The target is a DUF507 domain-containing protein from Nitrospira, or possibly one domain of it: MLSEDKANHLAHVILTAVKSYTGAKVTGKDERVLKAIKQVVVAELMQEQEIDRRVKAKLASYSRGIVDGSAEWDILYRKTFEEETRKQT

The starting design is a 72-residue minibinder: SEELERLDRESAAAFARVRRRRRRSVARRLAPALGEPVDGAPSLVPVAASVLERESEASPEMARLLSPRPSQ

Predicted starting complex, target first:
Amino acid sequence: MLSEDKANHLAHVILTAVKSYTGAKVTGKDERVLKAIKQVVVAELMQEQEIDRRVKAKLASYSRGIVDGSAEWDILYRKTFEEETRKQT
Amino acid sequence: SEELERLDRESAAAFARVRRRRRRSVARRLAPALGEPVDGAPSLVPVAASVLERESEASPEMARLLSPRPSQ
């Protein structure tokens, strides 16, 4: 689970980077901007974690006994991850 | 086998491109909160995308949160 401290850290890093970029001007109060950044990042990370869990559960359910961490497992993980991602549109 | 190793490399490269597209999509969704570019300046999306990539490389915990891994 994404911790509140980690989400806050990432939001600050993003805001700091944007402020240092000479082609940009942040127009909102820092507190409001940080909250908005955090909401987007948290939603995306939680969605990715859910996809990861579903993929691993699906691979674990195969009766063929795919060896965890093998090249075959990694190939299937990546393929399955892409498939599950398309379903979430 | 040689065929399996080739497939593994191709799969990993394709997956890396998918992850970059997702980071860019996240950066695009952040753009409204980040403010407006200065006249003539490029979008803030590449800036936000590069931060997300950098953080996934710099912190093991952030790497796990930002870039789900197959078995590692």

The site is mostly helical. The target offers a nonpolar surface (Leu10, Ile14, Val18, Ile37, Val40), an acidic patch (Glu44, Glu48), a loop around Lys25 and a helix bearing Asp74, Arg78 and Phe81. All structures and changes in binding here come from computation, not measurement. Each step mutates the baseline, the best binder so far.

What follows from Ala12Val, Arg19Phe and Arg23Ala in the binder's first helix? Ala12 grazes target Arg78, and neither arginine has a steady partner.

Prediction: The trio is expected to hurt, and the binder can no longer be placed with confidence. Losing positive charge near an acidic patch may contribute.

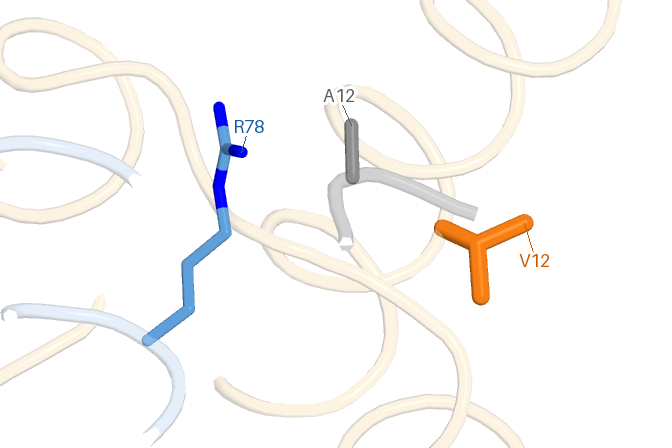
Ala12Val beside target Arg78, overlaid on the earlier pose, with the old side chain gray, the new orange and the target blue. Throughout, dashed lines are the polar contacts of just the one model drawn; the description keeps to bonds found in a majority of the models.

What about Ala14Gly, Ala33Asp and Glu36Gln, in the same helix? Ala14 brushes target Glu82, Ala33 rests on target Ala36, and Glu36 skims target Ala24 and Lys25.

Prediction: These are computed to be neutral, so the baseline stays. Gly14 and Asp33 keep the old contacts, while Gln36 meets target Thr27 and pairs backbones with Lys25, for no net gain.

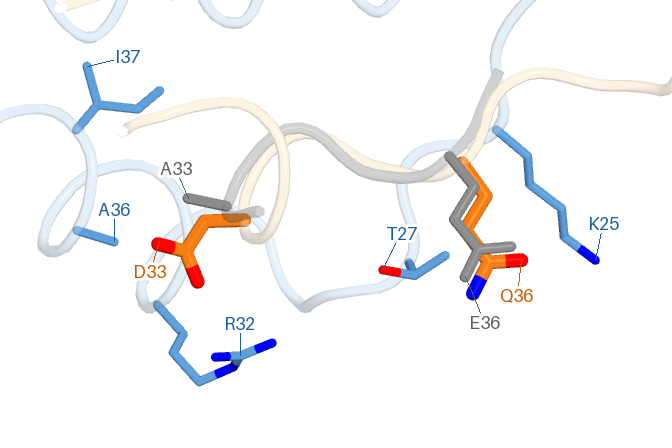
Ala33Asp and Glu36Gln with target Lys25, Thr27 and Ala36.

How do Leu4Ile, Asp8Asn and Pro70Asp fare, near the binder's ends? Leu4 touches target Ala71, and Pro70 target Tyr77. Asp8 forms a salt bridge with target Arg78 but lies near the target's like-charged Asp74.

Prediction: The set is predicted to be harmless, without displacing the baseline. Ile4 makes only faint contact and Asp70 lets go. Asn8 still hydrogen-bonds to target Arg78, so relief from repulsion may offset the lost bridge.

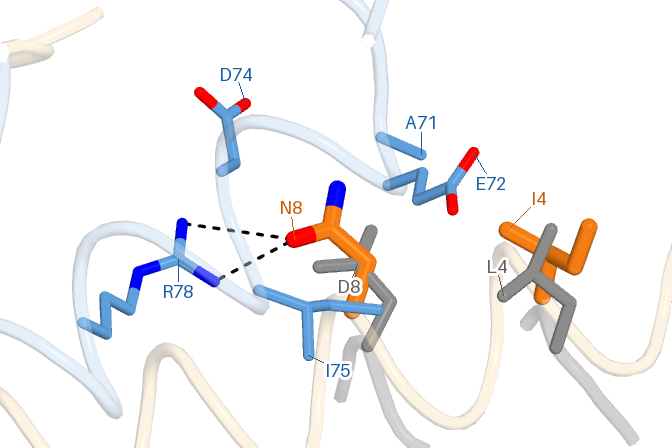
Asp8Asn and Leu4Ile with target Ala71, Asp74, Ile75 and Arg78.

What does Leu30Asp do on its own? Leu30, in the first helix, lies against target Ile37 and Val40.

Prediction: It is computed to be strongly unfavorable, and no reliable pose emerges. The likely cause is the cost of stripping water from a carboxylate against nonpolar side chains.

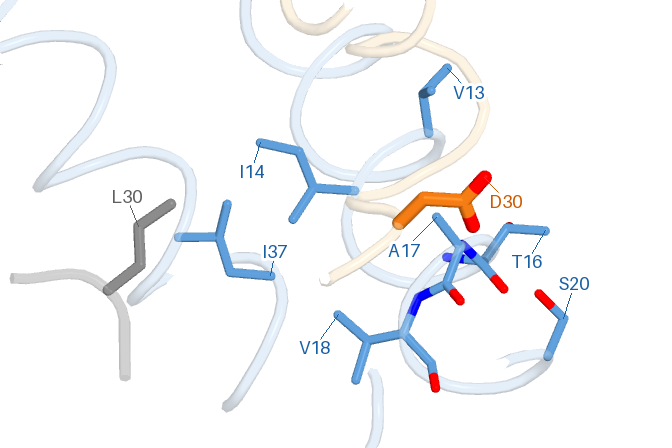
Leu30Asp overlaid on the earlier pose, near target Ile14, Val18 and Ile37.

And Leu7Tyr, where the first-helix leucine only just reaches target Ile75?

Prediction: The mutation is expected to make little difference and is left behind. Tyr7 settles against target Ile75 as binder Ser11 loses that contact, apparently an even trade.

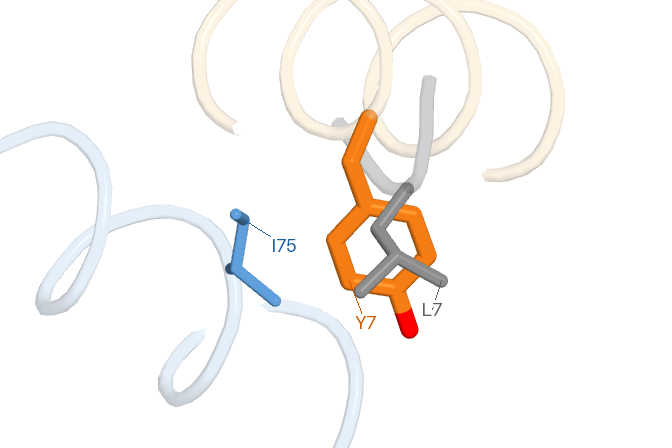
Leu7Tyr beside target Ile75.

What if Ala33Phe puts a ring where the first helix meets target Ala36?

Prediction: The score is about level, and the baseline stands. Phe33 touches the same alanine. Since aspartate is also tolerated, this position probably sits at a permissive edge.

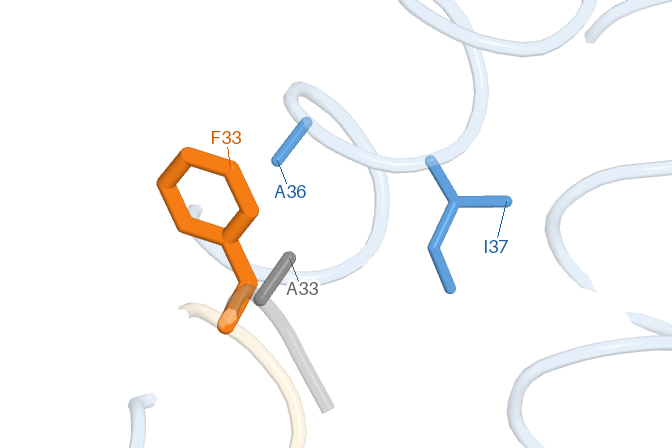
Ala33Phe with target Ala36 and Ile37.

What comes of Ser56Gln in the second helix, where serine has no lasting contact with the target?

Prediction: It is predicted to boost binding greatly and becomes the baseline. Gln56 merely brushes target Leu45 and Glu48, too little to explain the gain. The pose shifts, however, bringing binder Leu7, Ser11 and Phe15 against target Ile75, Arg78 and Tyr77 respectively, so the benefit may be indirect.

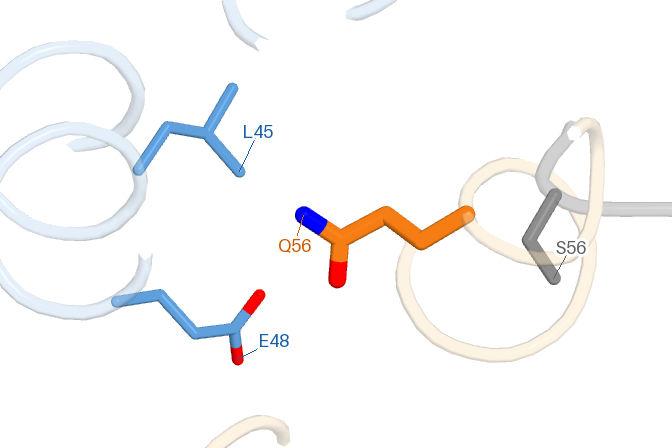
Ser56Gln with target Leu45 and Glu48.

How about Val26Thr, Pro37Leu and Ala58Ser? In the first helix, Val26 leans on target Glu44 and Pro37 has no steady partner; neither does Ala58, in a loop.

Prediction: The combination is computed to be favorable and is carried forward. Thr26 keeps its contact and Ser58 stays free. Leu37 nestles against target Arg32 and Val33 and forms backbone hydrogen bonds with target Thr27 and Gly28, while binder Asp39 pairs with target Lys25. Replacing proline frees a backbone NH, a plausible explanation, though no variant isolates it.

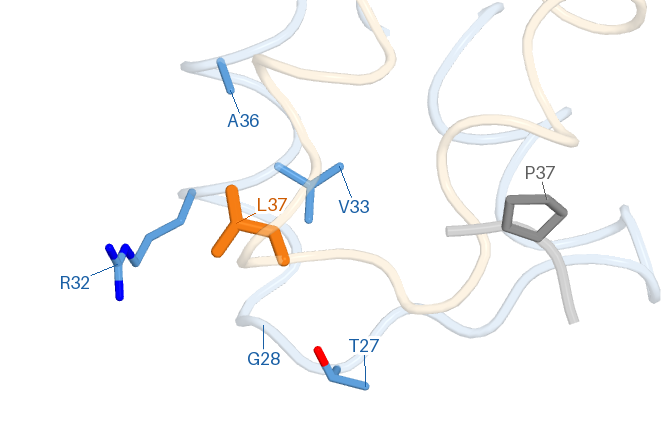
Pro37Leu with target Thr27, Gly28, Arg32 and Val33, the old binder overlaid on the new pose.

Where do Val18Glu, Gly35Ser and Ala48Met lead? First-helix Val18 contacts target Phe81, Glu82 and Thr85, while the other two, also helical, are unengaged.

Prediction: They are expected neither to help nor to hurt, and are not kept. Glu18 loses its contacts, Ser35 makes none, and Met48 reaches target Ile14. A loss and a gain may cancel.

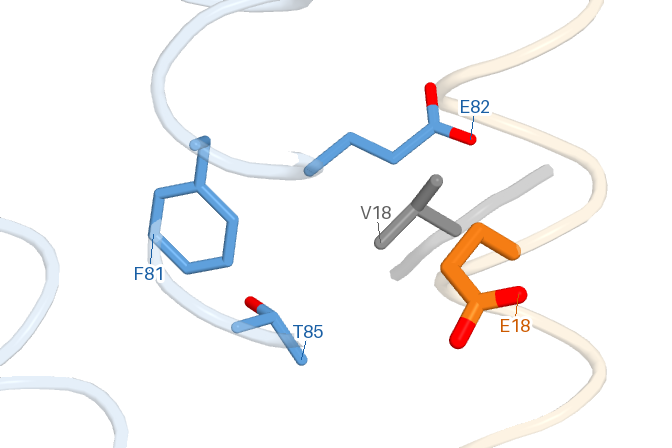
Val18Glu with target Phe81, Glu82 and Thr85.

What happens with one mutation in each helix: Ala14Ile, Val51Phe and Glu61Asp? Ala14 grazes target Glu82, Val51 fits against target Val13 and Ile14, and Glu61 bridges to target Lys56.

Prediction: This step is far inferior by the score. Ile14 of the binder meets target Arg78, Lys79 and Glu82, Phe51 trades target Ile14 for Ala17, and Asp61 loses the bridge. The pose shifts, and binder Asp8 releases target Arg78. Added bulk may be displacing the helices.

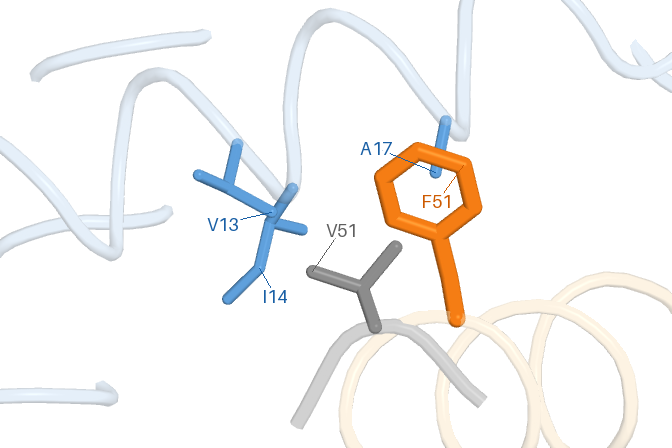
Val51Phe with target Val13, Ile14 and Ala17.

What should we expect of Val38Leu, Arg54Met and Arg64Glu? Loop residue Val38 touches target Val18 and Val26, second-helix Arg54 skims target Val13, and third-helix Arg64 forms a salt bridge with target Asp74.

Prediction: Together they are predicted to diminish binding sharply. In a shifted pose, Leu38 contacts target Val26 and Val33, while Met54 and Glu64 find no partner. Reversing the charge opposite an aspartate is a reasonable suspect, though not tested alone.

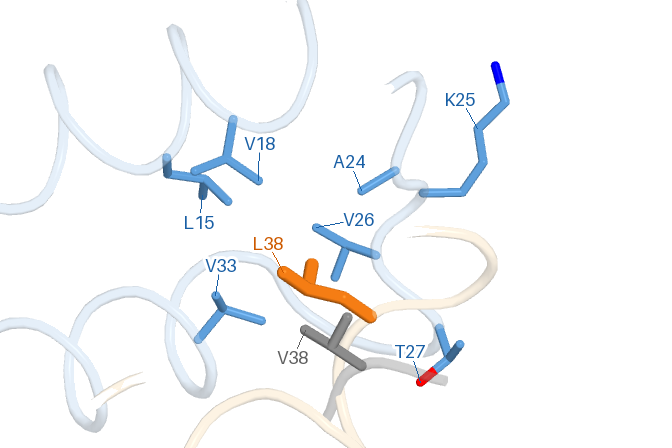
Val38Leu with target Val18, Val26 and Val33.

And Leu7Glu, Gln56Ala and Glu57Leu? In this baseline, Leu7 rests on target Ile75, Gln56 has no steady contact, and loop residue Glu57 pairs with target Lys6.

Prediction: The set is predicted to be harmful. Glu7 keeps its contact, Ala56 makes a backbone hydrogen bond with target Lys6, and Leu57 moves to target Glu44 and Leu45. Losing the salt bridge may matter, as may losing glutamine, since contacts that accompany its arrival at binder Ser11 and Phe15 disappear.

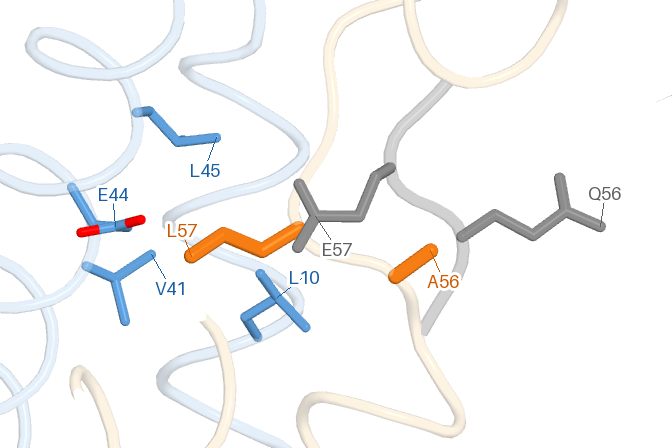
Glu57Leu and Gln56Ala with target Leu10, Glu44 and Leu45, the old binder overlaid on the new pose.

What do Arg24Glu, Ala48Met and Glu53Trp bring? None of these positions in the first two helices steadily touches the target.

Prediction: They are expected to help, and all three join the baseline. Only Met48 makes contact, with target Ile14, while binder Arg19 and Arg22 gain target Phe81. Methionine suits that nonpolar surface, but it also appears in an earlier neutral set, so the credit remains shared.

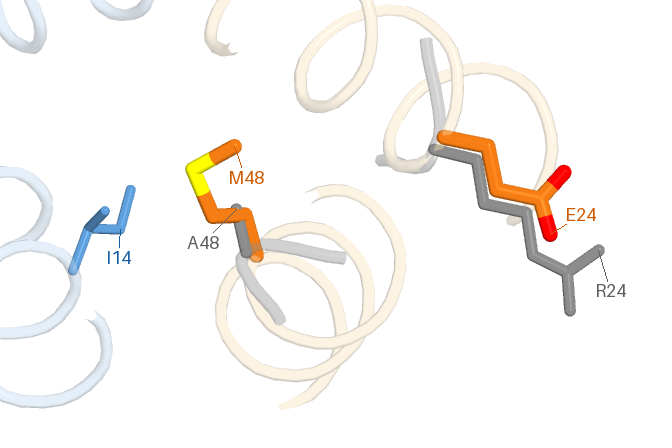
Ala48Met and Arg24Glu, with target Ile14.

How does Leu30His fare, with the leucine still seated on target Ile37 and Val40?

Prediction: It is expected to hurt badly. His30 holds target Val40 but loses Ile37. As with aspartate, a polar group seems poorly matched to this greasy patch.

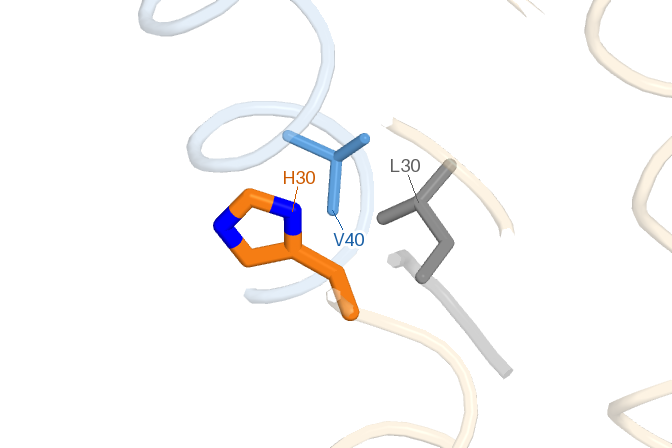
Leu30His beside target Val40, the old binder overlaid on the new pose.

What about Ser11Leu, Val18Leu and Arg69Tyr? First-helix Ser11 hydrogen-bonds to target Arg78, and Val18 touches target Phe81 and Glu82. Arg69, in the tail, bridges to target Asp74 and bonds to the backbone of target Gly69 and Ser70.

Prediction: The step is computed to be unfavorable. Leu18 adds target Thr85, but Leu11 retains only target Ile75 and Tyr69 scarcely reaches target Trp73. The lost polar bonds probably outweigh the added packing.

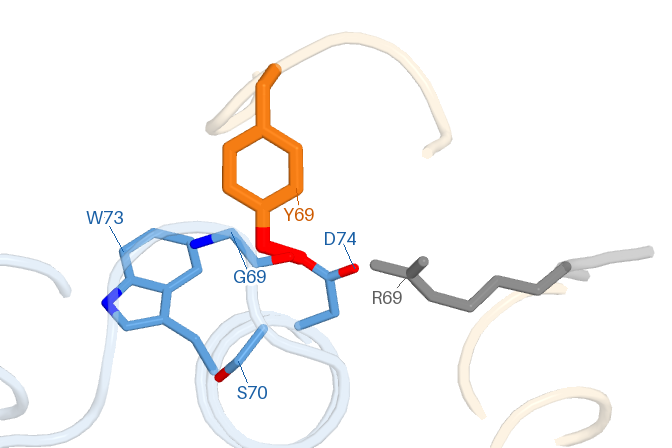
Arg69Tyr with target Gly69, Ser70, Trp73 and Asp74, the old binder overlaid on the new pose.

What results from Leu37Tyr, Val38Ala and Leu44Ile, around the binder's first loop? Leu37 bonds to target Thr27 and Gly28, Val38 contacts target Val18 and Val26, and Leu44 meets target Val18, Tyr21 and Ala24.

Prediction: These are predicted to be very harmful. Tyr37 and Ala38 both disengage, and Ile44 loses target Ala24. The backbone pairing may depend on well-fitting aliphatic side chains to hold it in place.

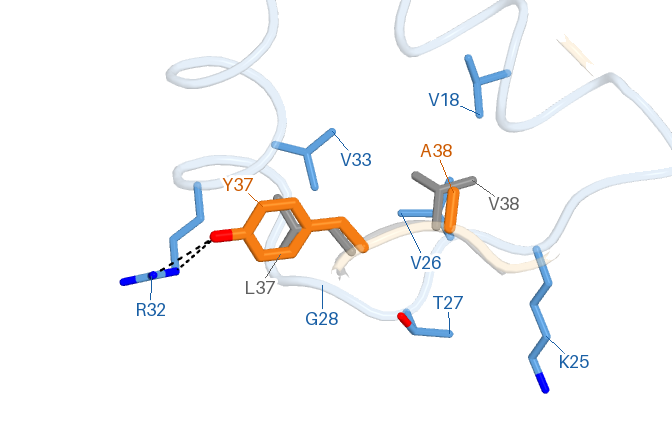
Leu37Tyr and Val38Ala with target Val26, Thr27, Gly28 and Val33.

Where do Glu36Ser, Leu52Tyr and Arg64Asn take the design? Glu36 brushes target Thr27, second-helix Leu52 lies on target Leu10 and Ile14, and Arg64 bridges to target Asp74.

Prediction: By the score, it is markedly inferior. Ser36 and Tyr52 keep the same neighbors, but Asn64 loses contact. The missing bridge is again a suspect, although a tyrosine hydroxyl on a nonpolar surface could also be costly.

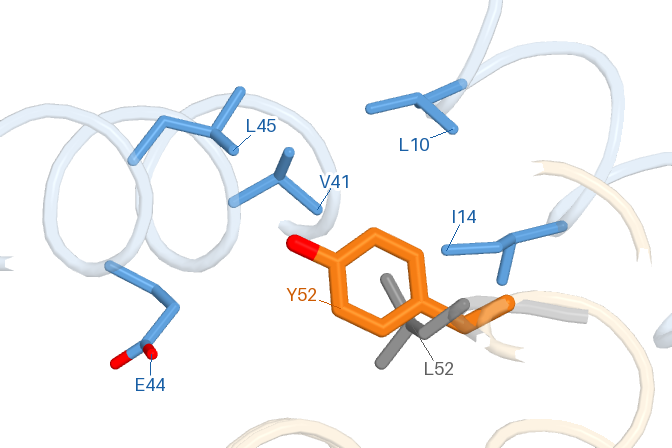
Leu52Tyr with target Leu10, Ile14 and Leu45.

What is the effect of Ser11Ala, Leu30Phe and Asp39Ser? Ser11 hydrogen-bonds to target Arg78, Leu30 covers target Ile37 and Val40, and loop residue Asp39 touches target Thr27 while pairing backbones with Lys25.

Prediction: The mutations are predicted to diminish binding. Ala11 loses the hydrogen bond, Phe30 keeps both partners, and Ser39 retains only the backbone pairing. Binder Arg23 also loses its bridges to target Glu44 and Glu48. The missing hydroxyl or the larger ring may be responsible, but the effects cannot be separated.

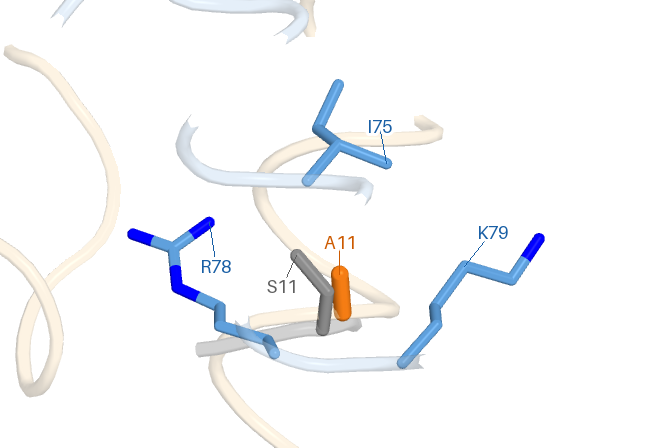
Ser11Ala with target Ile75, Arg78 and Lys79.

The best design carries Arg24Glu, Val26Thr, Pro37Leu, Ala48Met, Glu53Trp, Ser56Gln and Ala58Ser. It is far superior to the start by the score, and its interface is predicted with confidence.

Its sequence is: SEELERLDRESAAAFARVRRRRRESTARRLAPALGELVDGAPSLVPVMASVLWREQESSPEMARLLSPRPSQ

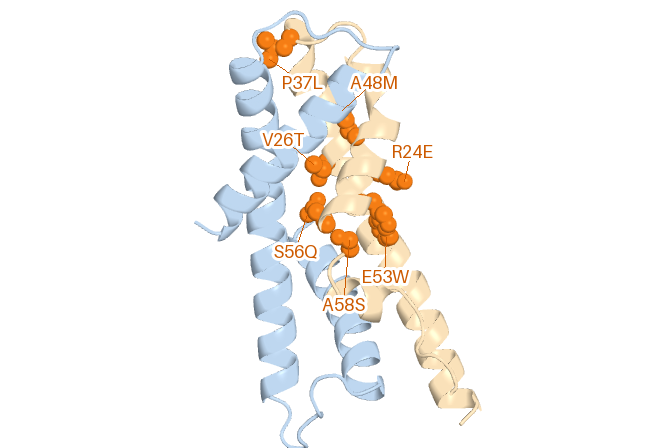
The final complex, with the target pale blue, the binder pale orange and the mutated side chains as orange spheres.

What, then, does this target want? The predictions favor a nonpolar center, with binder Leu30 on target Ile37 and Val40, and binder Met48, Val51 and Leu52 around target Ile14. Beside it, they favor aliphatic side chains at binder positions 37, 38 and 44, with backbone hydrogen bonds to the target's Lys25 loop. Glutamine at binder position 56 is the one gain traced to a single mutation, perhaps acting through the pose.

Around that center, the favored binder sets Asp8 and Ser11 against target Arg78, Phe15 against target Tyr77 and Phe81, first-helix arginines opposite target Glu44 and Glu48, and Arg64 and Arg69 opposite target Asp74. Binder positions 7 and 33 appear tolerant. The predictions argue most clearly against a polar or charged residue at position 30. Less certainly, because those mutations come in groups, they disfavor aromatic rings at 37, 51 and 52, and replacing Ser11, Arg64 or Arg69.